User: What is the target? Here are the starting sequences.

Target: MNQVTEGHSIRRYDGELRELHYKVLEMGTLVLTQVKEAVRSLKTGDVSLAAEIIEEDDQVDDLEVEADTEVVAQFARRCPKGSDLRLVMALSKAITDLERVGDEAVKIASCVERLYAVPADYPAEVPRNQVLVLADLVVKRFESALRIVDSWEAEQAQQFIASQREVSERFQQTLGGLMDNGGSDAGGANRAVNLVLVLKALERIACHAENLAEYVIYQAMGLVIRHHAV

Nanobody binder: QVQLQESGGGLVQAGGSLRLSCAVSGIRFEPYPFYWYRQAPGKQRELVAIILDVDIPRYADSAKGRFTISRDNTKNTVYLQMDNLKPEDTAVYYCNARRLRRKYWGQGTQVTVSS

The two are predicted to dock like this:
């Protein structure tokens, strides 16, 4: 009655299921790059880089459509059952979360454009650095989530989820610090709002990373997904 | 200007080993996935190996167990260690960096495996 020993789901897949899994990983790595570059654009004030990230989002959407098309093809060709069906469903859900992370990277880049549009709006060093510390943590969390999607090991996913509480606490502490700074730095309501928006985008990315790990667990456990409790 | 420069190719006897290198400049190395492709005479270019940003390698079936892809972010260099080489491995090997619409190719390095 172990977590994920049945079928060794990735190792036993035919070439088409392995290709879908790899396509999801390729999409995930591309989205990770978008997040890293968005964070770097905040760190360096590189508005050109921020604009590039925003422009490239159409291509992330194209990868989502391509991956969704392969999901539909898996159902049509294979009629998957049991653990294979759960894997295709988990990968389909992962595609959606990855596209959402790409959207959050665009939101961060948009904030950078606003923050660095005019020198009067440039973020103050201390609040920006507080956000960047969290950004580094979120990038590492998303990297780890992608490694879990690659390995597809439920025990690794359980360990990842167990550490999520620390991440959530650090978000709350940083948000509290930004909000308690008298409502703004020296005349910088635009600066404060955009930094909070970046923080919220980072929080959502961390939530999507957790969702990826949860899909691995749900695939392994054979759970019936009925989460409409009121 | 983005440059990918392959090196380490050459002539080797069957059963031998080669280590290919791909030195990358003109882009930030760390966030990019890197690819090795090869093209034998008269054949289509085929994927050999991939190394993702998170250091996750993937291999074509023909390379699995014999080839090892790796990356060194401090040297901005991607490697392909090729062991137990066979005459079928004779090809021009290309390094590739790819992000969405932007694709960067190296010039290729010739690997020739004699019987």
């Amino acid at each position: 009655m172990n977590q994920v020993t049945e079928g060794h789901s990735i190792r036993r897949y035919d070439g088409e299921l392995r290709e879908l899994h790899y396509k999801v990983l390729e999409m995930g790595t591309l989205v990770l790059t978008q997040v890293k570059e968005a964070v770097r654009s905040l760190k360096t004030g590189d508005v050109s880089l921020a604009a590039e990230i925003i422009e490239e989002d159409d291509q992330v959407d194209d990868l989502e459509v391509e991956a969704d098309t392969e999901v539909v093809a898996q159902f049509a060709r294979r009629c998957p059952k049991g653990s294979d069906l759960r894997l295709v469903m988990a990968l389909s859900k992962a595609i959606t979360d990855l596209e959402r992370v790409g959207d959050e990277a665009v939101k961060i880049a948009s904030c950078v454009e606003r923050l660095y549009a005019v020198p009067a709006d440039y973020p103050a060093e201390v609040p920006r650095n507080q956000v960047l510390v969290l950004a580094d943590l979120v990038v590492k969390r998303f990297e780890s989530a992608l490694r879990i999607v690659d390995s597809w090991e439920a025990e690794q996913a359980q360990q990842f989820i167990a550490s999520q509480r620390e991440v959530s606490e650090r978000f709350q502490q940083t948000l509290g610090g930004l909000m308690d700074n008298g409502g703004s730095d020296a005349g910088g309501a635009n600066r404060a709002v955009n930094l909070v928006l970046v923080l919220k985008a980072l929080e959502r990315i961390a939530c999507h990373a957790e969702n990826l790990a949860e899909y691995v667990i749900y695939q392994a456990m054979g759970l019936v997904i009925r989460h409409h409790a009121v | 200007q983005v440059q990918l420069q392959e090196s380490g190719g050459g002539l080797v006897q069957a059963g031998g080993s080669l280590r290919l290198s791909c030195a990358v400049s003109g882009i930030r190395f760390e966030p990019y996935p890197f690819y090795w492709y090869r093209q034998a005479p008269g054949k289509q270019r085929e994927l050999v190996a991939i190394i993702l940003d998170v250091d996750i390698p993937r291999y074509a079936d023909s390379a699995k167990g014999r080839f090892t892809i790796s990356r060194d972010n401090t040297k901005n260099t991607v490697y392909l260690q090729m062991d137990n080489l066979k005459p079928e491995d004779t090809a021009v090997y290309y390094c590739n960096a790819r992000r969405l619409r932007r694709k960067y190719w190296g010039q290729g390095t010739q690997v020739t495996v004699s019987s």

Expert: It is PhoU, an accessory protein of the phosphate-specific transport system, from Methylococcus; the sequence may cover just one domain.

User: Where is the site?

Expert: On a helical surface formed by target residues between R18 and D62 and between E143 and D150. Numbering is sequential along each chain, with no antibody scheme. All structures and binding changes here come from a model's predictions for each variant, not from measurements.

User: Each trial modifies the parent, meaning the best design so far. What does V54I do in the binder's CDR2?

Expert: Predicted binding is greatly improved, and this variant becomes the parent. With valine, the model cannot place the nanobody reliably. I54 rests against target T29, E143 and R147, and its backbone hydrogen bonds to R147. The extra carbon plausibly helps fill the space between helices.

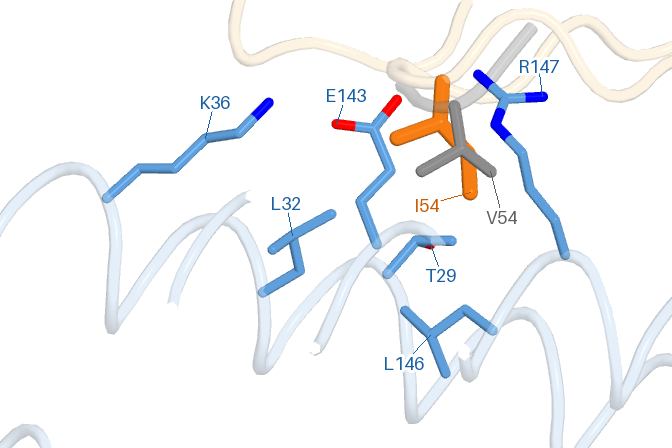
Binder V54I near target T29, E143 and R147, with the old side chain gray, the new one orange and target residues blue. The close-ups each come from a single predicted structure, whose polar contacts are dashed; the text follows the consensus of the predictions, so the two can differ.

User: What about I54F at the same position?

Expert: The design is less likely to bind, by the model, so I54 stays. The ring keeps isoleucine's neighbors and also reaches target L32 and L146, but the backbone hydrogen bond to R147 disappears. Binder D53 trades its hydrogen bond to target T33 for a salt bridge with K36, and binder R58 loses its salt bridge with target D150. The bulkier side chain seems to unseat the loop.

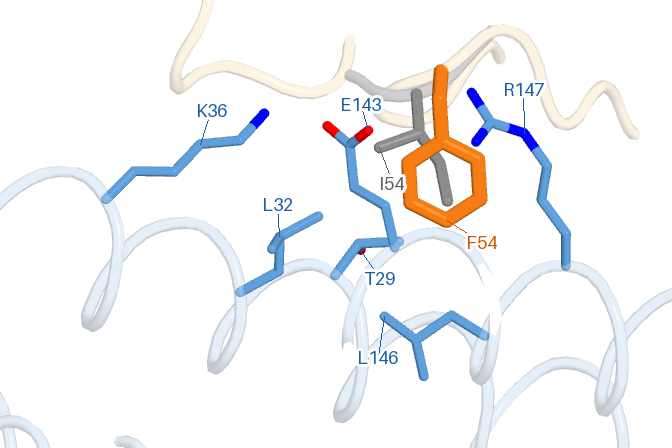
Binder I54F with target T29, L32, E143, L146 and R147.

User: And I54N+R101K, in CDR2 and CDR3?

Expert: Predicted binding is sharply reduced, with no dependable pose, and the parent stands. Asparagine puts a polar amide where I54 packs. In the parent, binder R101 forms a salt bridge with target D58 and holds Q59 through packing and a backbone hydrogen bond. Lysine keeps the charge but has a smaller bonding group. Either replacement, or both, could be responsible.

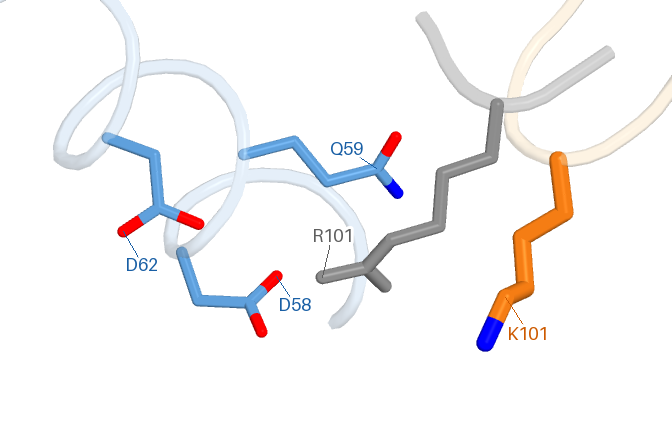
Binder R101K, laid onto the parent's pose, with target D58, Q59 and D62.

User: How does R28L fare in CDR1?

Expert: By the model, it is far less likely to bind, and it is dropped. Binder R28 makes a salt bridge with target E37 and lies against target R40, despite their like charges. Leucine removes that repulsion but also the salt bridge, and the pose becomes uncertain, suggesting that the attraction matters more.

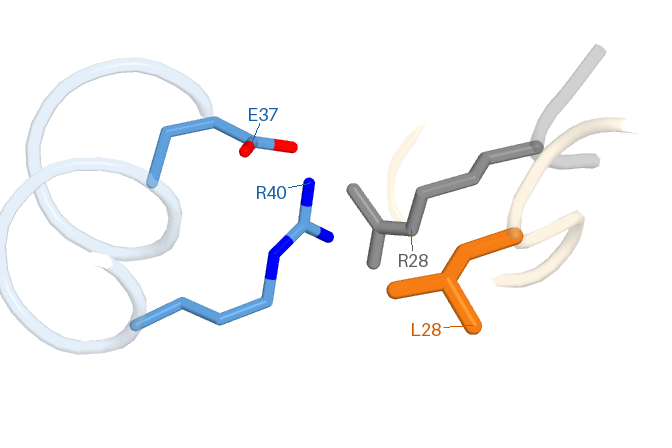
Binder R28L with target E37 and R40.

User: What happens with I56T in CDR2?

Expert: There is a large reduction in predicted binding, so I56 remains. Isoleucine packs against target L25 and D150, whereas the smaller, more polar threonine makes no lasting contact. The nanobody shifts: binder P33, D53 and R99 find target L30, K36 and E52 respectively, but I54 leaves target T29, and D53 and R99 leave T33. I56 probably anchors this end of the loop.

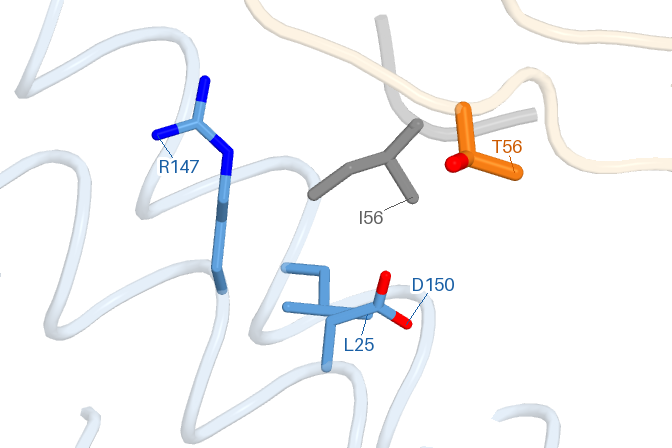
Binder I56T with target L25, R147 and D150.

User: What does R28Y do?

Expert: Predicted binding is heavily reduced and the model settles on no clear pose, so the parent is kept. Tyrosine is large and can hydrogen bond, but it is neutral and cannot reproduce the salt bridge from binder R28 to target E37.

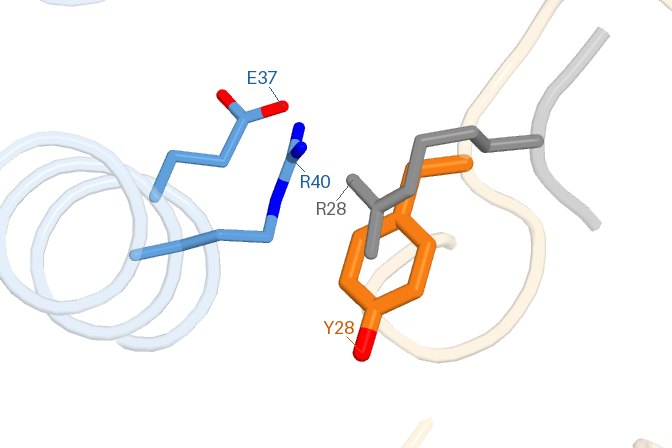
Binder R28Y with target E37 and R40.

User: And Y35M+L100I, in CDR1 and CDR3?

Expert: This pair is much less likely to bind, by the model, and neither replacement is retained. Binder Y35 hydrogen bonds to target E26, using a hydroxyl that methionine lacks. Binder L100 sits against target L30, E56 and Q59, and isoleucine branches nearer the backbone, which may fit differently. The variant has no reliable pose, and the two effects cannot be separated.

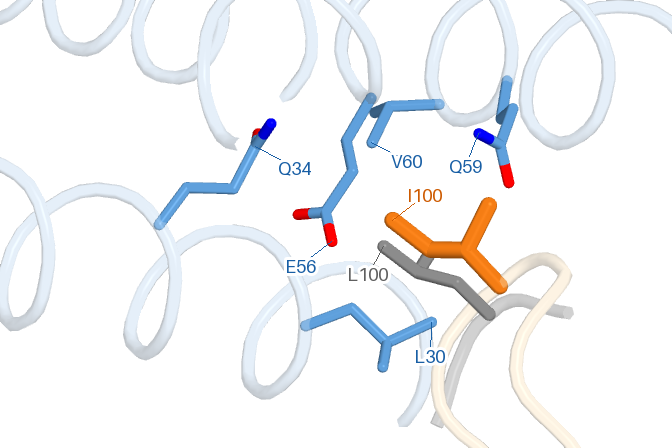
Binder L100I with target L30, Q34, E56 and Q59.

User: What about R28K?

Expert: Predicted binding is again greatly reduced, with no convincing pose, so R28 stays. Lysine is positive, so charge alone does not account for leucine, tyrosine and lysine all falling short. Arginine's reach and flat guanidinium group may be what let it pair with target E37 while lying against R40.

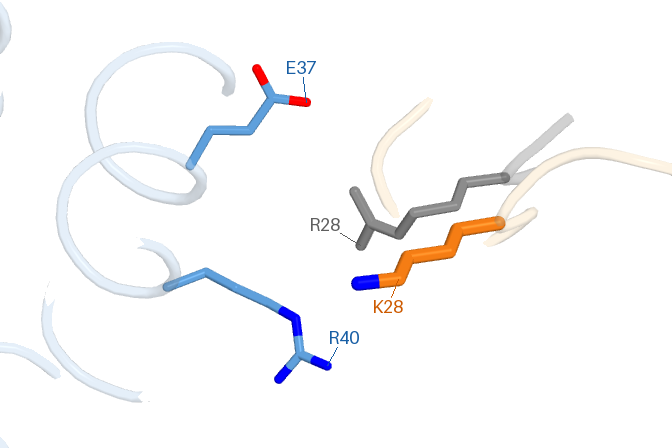
Binder R28K with target E37 and R40.

User: How does L100Y do?

Expert: The model makes it far less likely to bind, and leucine is kept. Tyrosine still touches target E56 but leaves L30 and Q59 for E37 and I53. Its neighbors lose their hold too: binder R99 on target T33 and Q34, and binder R101 its backbone hydrogen bond to Q59. The side chain apparently does not settle into leucine's spot, disturbing CDR3.

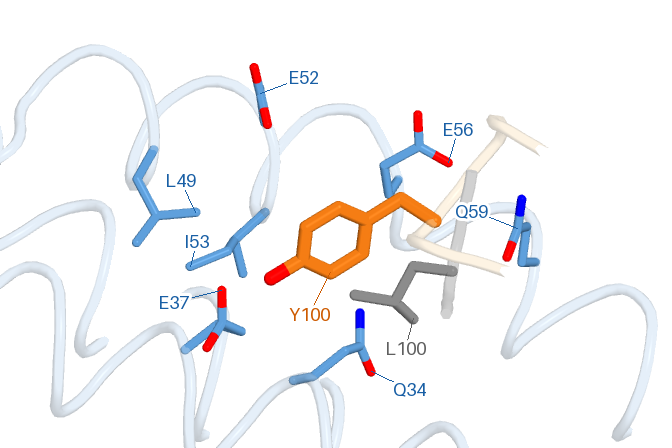
Binder L100Y, with the old binder laid onto the new pose, near target E37, I53, E56 and Q59.

User: What does the charge reversal R58E do in CDR2?

Expert: It reduces predicted binding, so the parent is unchanged. Both side chains pack against target Y22, but the salt bridge switches from target D150 to R18. Binder I56 gains a backbone hydrogen bond to Y22, while binder R99 loses its hydrogen bond to target Q34. These exchanges do not clearly explain the decline.

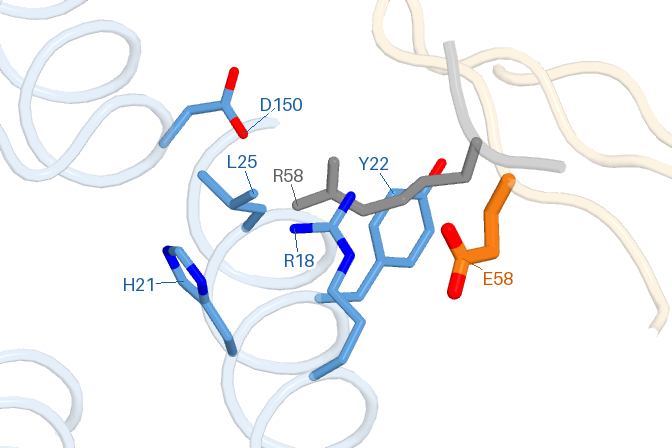
Binder R58E with target R18, Y22 and D150.

User: And E30D in CDR1?

Expert: Predicted binding is essentially unchanged, and the parent keeps E30. Glutamate forms a salt bridge with target K36, while the shorter aspartate has no consistent partner. That bridge therefore seems to contribute little.

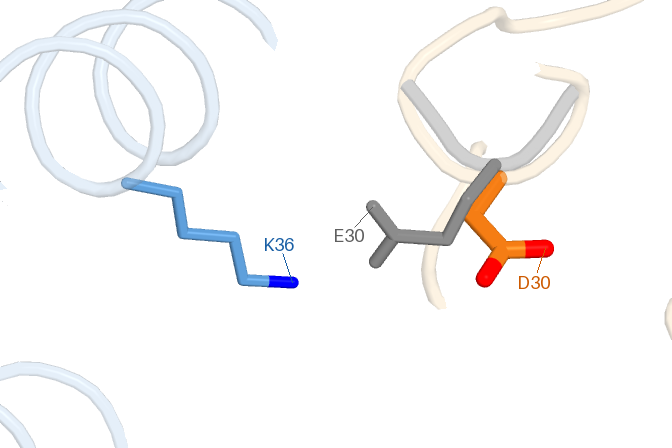
Binder E30D with target K36.

User: What about L52A+L100G, in CDR2 and CDR3?

Expert: The variant is far less likely to bind, by the model, and is set aside. Binder L52 covers target L25 and T29, and binder L100 covers L30, E56 and Q59. Trimming both removes nonpolar surface from two loops, and no trustworthy pose remains. Lost packing is a likely cause, though each leucine's share is unknown.

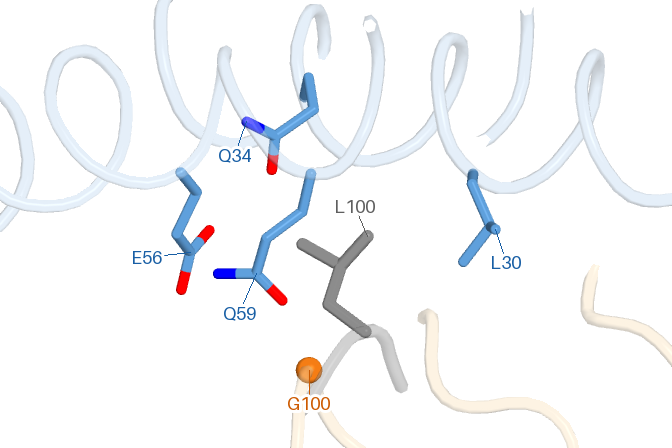
Binder L100G, laid onto the parent's pose, with target L30, E56 and Q59.

User: How does P31S+R58N fare, in CDR1 and CDR2?

Expert: Predicted binding improves greatly, and both replacements enter the parent. Binder P31 only grazes target T33, and serine brushes T33 and E37. Binder N58 still packs against target Y22 and hydrogen bonds to E19, in place of arginine's salt bridge with D150. Binder R101 gains a salt bridge with target D62, and binder I56 a backbone hydrogen bond to Y22, although that bond also appears with R58E. Serine may free CDR1, or a compact neutral amide may suit this mixed-charge patch; neither replacement is tested alone.

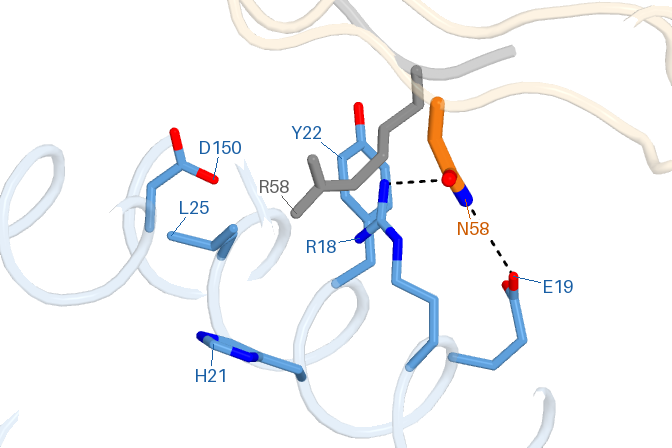
Binder R58N with target R18, E19, Y22 and D150.

User: What does L100F do?

Expert: It leaves predicted binding about the same, so L100 stays. Phenylalanine keeps target L30, E56 and Q59 and adds Q34, V60 and L63. Binder R102 gains contact with target E52, while binder R99 loses its hydrogen bond to Q34. Since a ring fits here, tyrosine's trouble may lie in its hydroxyl, though that trial has a different parent.

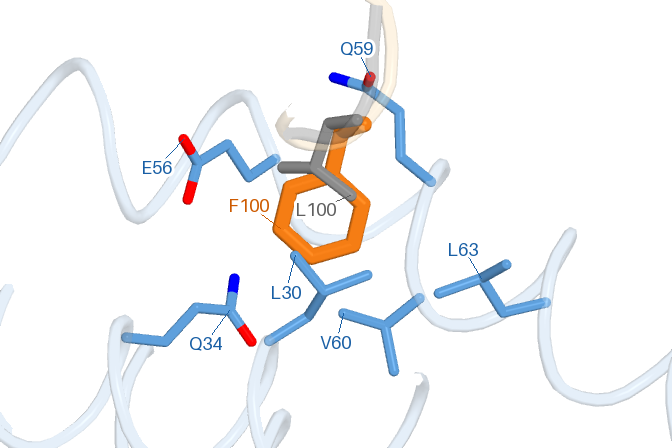
Binder L100F with target L30, Q34, E56, Q59, V60 and L63.

User: And D53P in CDR2?

Expert: By the model, this design is much more likely to bind, and it becomes the parent. Aspartate hydrogen bonds to target T29 and T33, whereas proline packs against both. Binder R28 moves off target R40 and gains a salt bridge with E52, binder S31 settles against T33, and binder R99 shifts its packing from T33 to L30. Proline may stiffen the loop while sparing the cost of burying a charge.

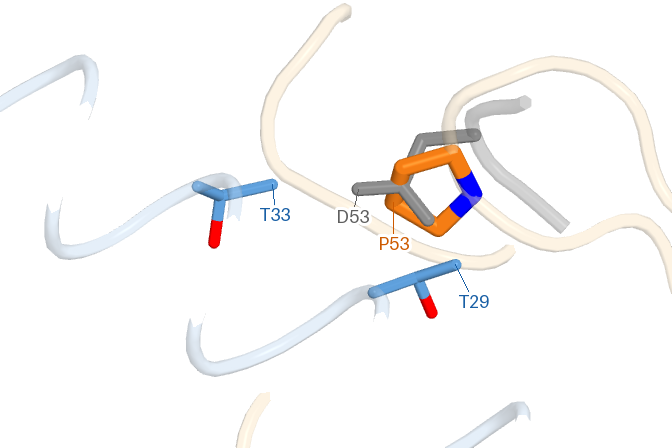
Binder D53P with target T29 and T33.

User: Which design is best overall?

Expert: The one carrying P31S+D53P+V54I+R58N, which has a confidently modelled interface and greatly improved predicted binding over the start.

Its sequence is: QVQLQESGGGLVQAGGSLRLSCAVSGIRFESYPFYWYRQAPGKQRELVAIILPIDIPNYADSAKGRFTISRDNTKNTVYLQMDNLKPEDTAVYYCNARRLRRKYWGQGTQVTVSS

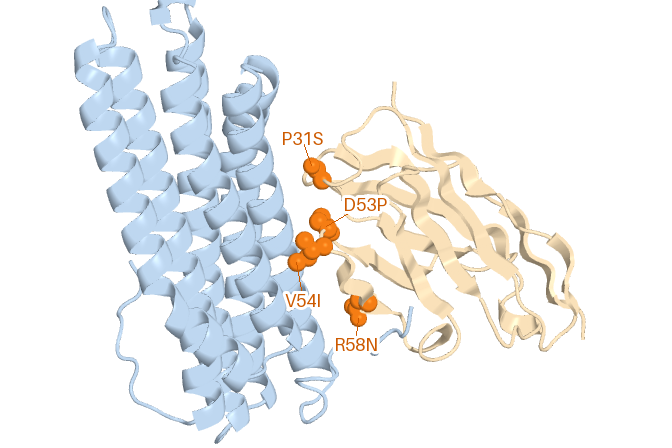
The final complex, with the target pale blue, the binder pale orange and side chains that differ from the start as orange spheres.

User: So what does this target want from a binder?

Expert: The predictions favor nonpolar packing beside a set of arginines. In CDR2, binder I50, L52, P53, I54 and I56 cover target Y22, L25, T29, T33 and the neighboring stretch from E143 to D150, with backbone hydrogen bonds to Y22 and R147. Isoleucine is preferred at 54 and 56, and proline over aspartate at 53. Binder S31 and N58, favored as a pair, end up hydrogen bonding to target E37 and R18 respectively.

The target's acidic patch takes the arginines: binder R28 pairs with E37 and E52, R99 with E37 and E56, R101 with D58 and D62, and R102 with E52 and E56. Only R28 is tested alone. Binder position 100 suits leucine or phenylalanine against target L30 and Q59.

On the binder, the predictions argue against leucine, tyrosine or even lysine at 28, valine or phenylalanine at 54, threonine at 56, glutamate at 58, tyrosine at 100, and trimming both L52 and L100. They favor side chains that fit while preserving their neighbors' contacts over those that simply touch more of the target.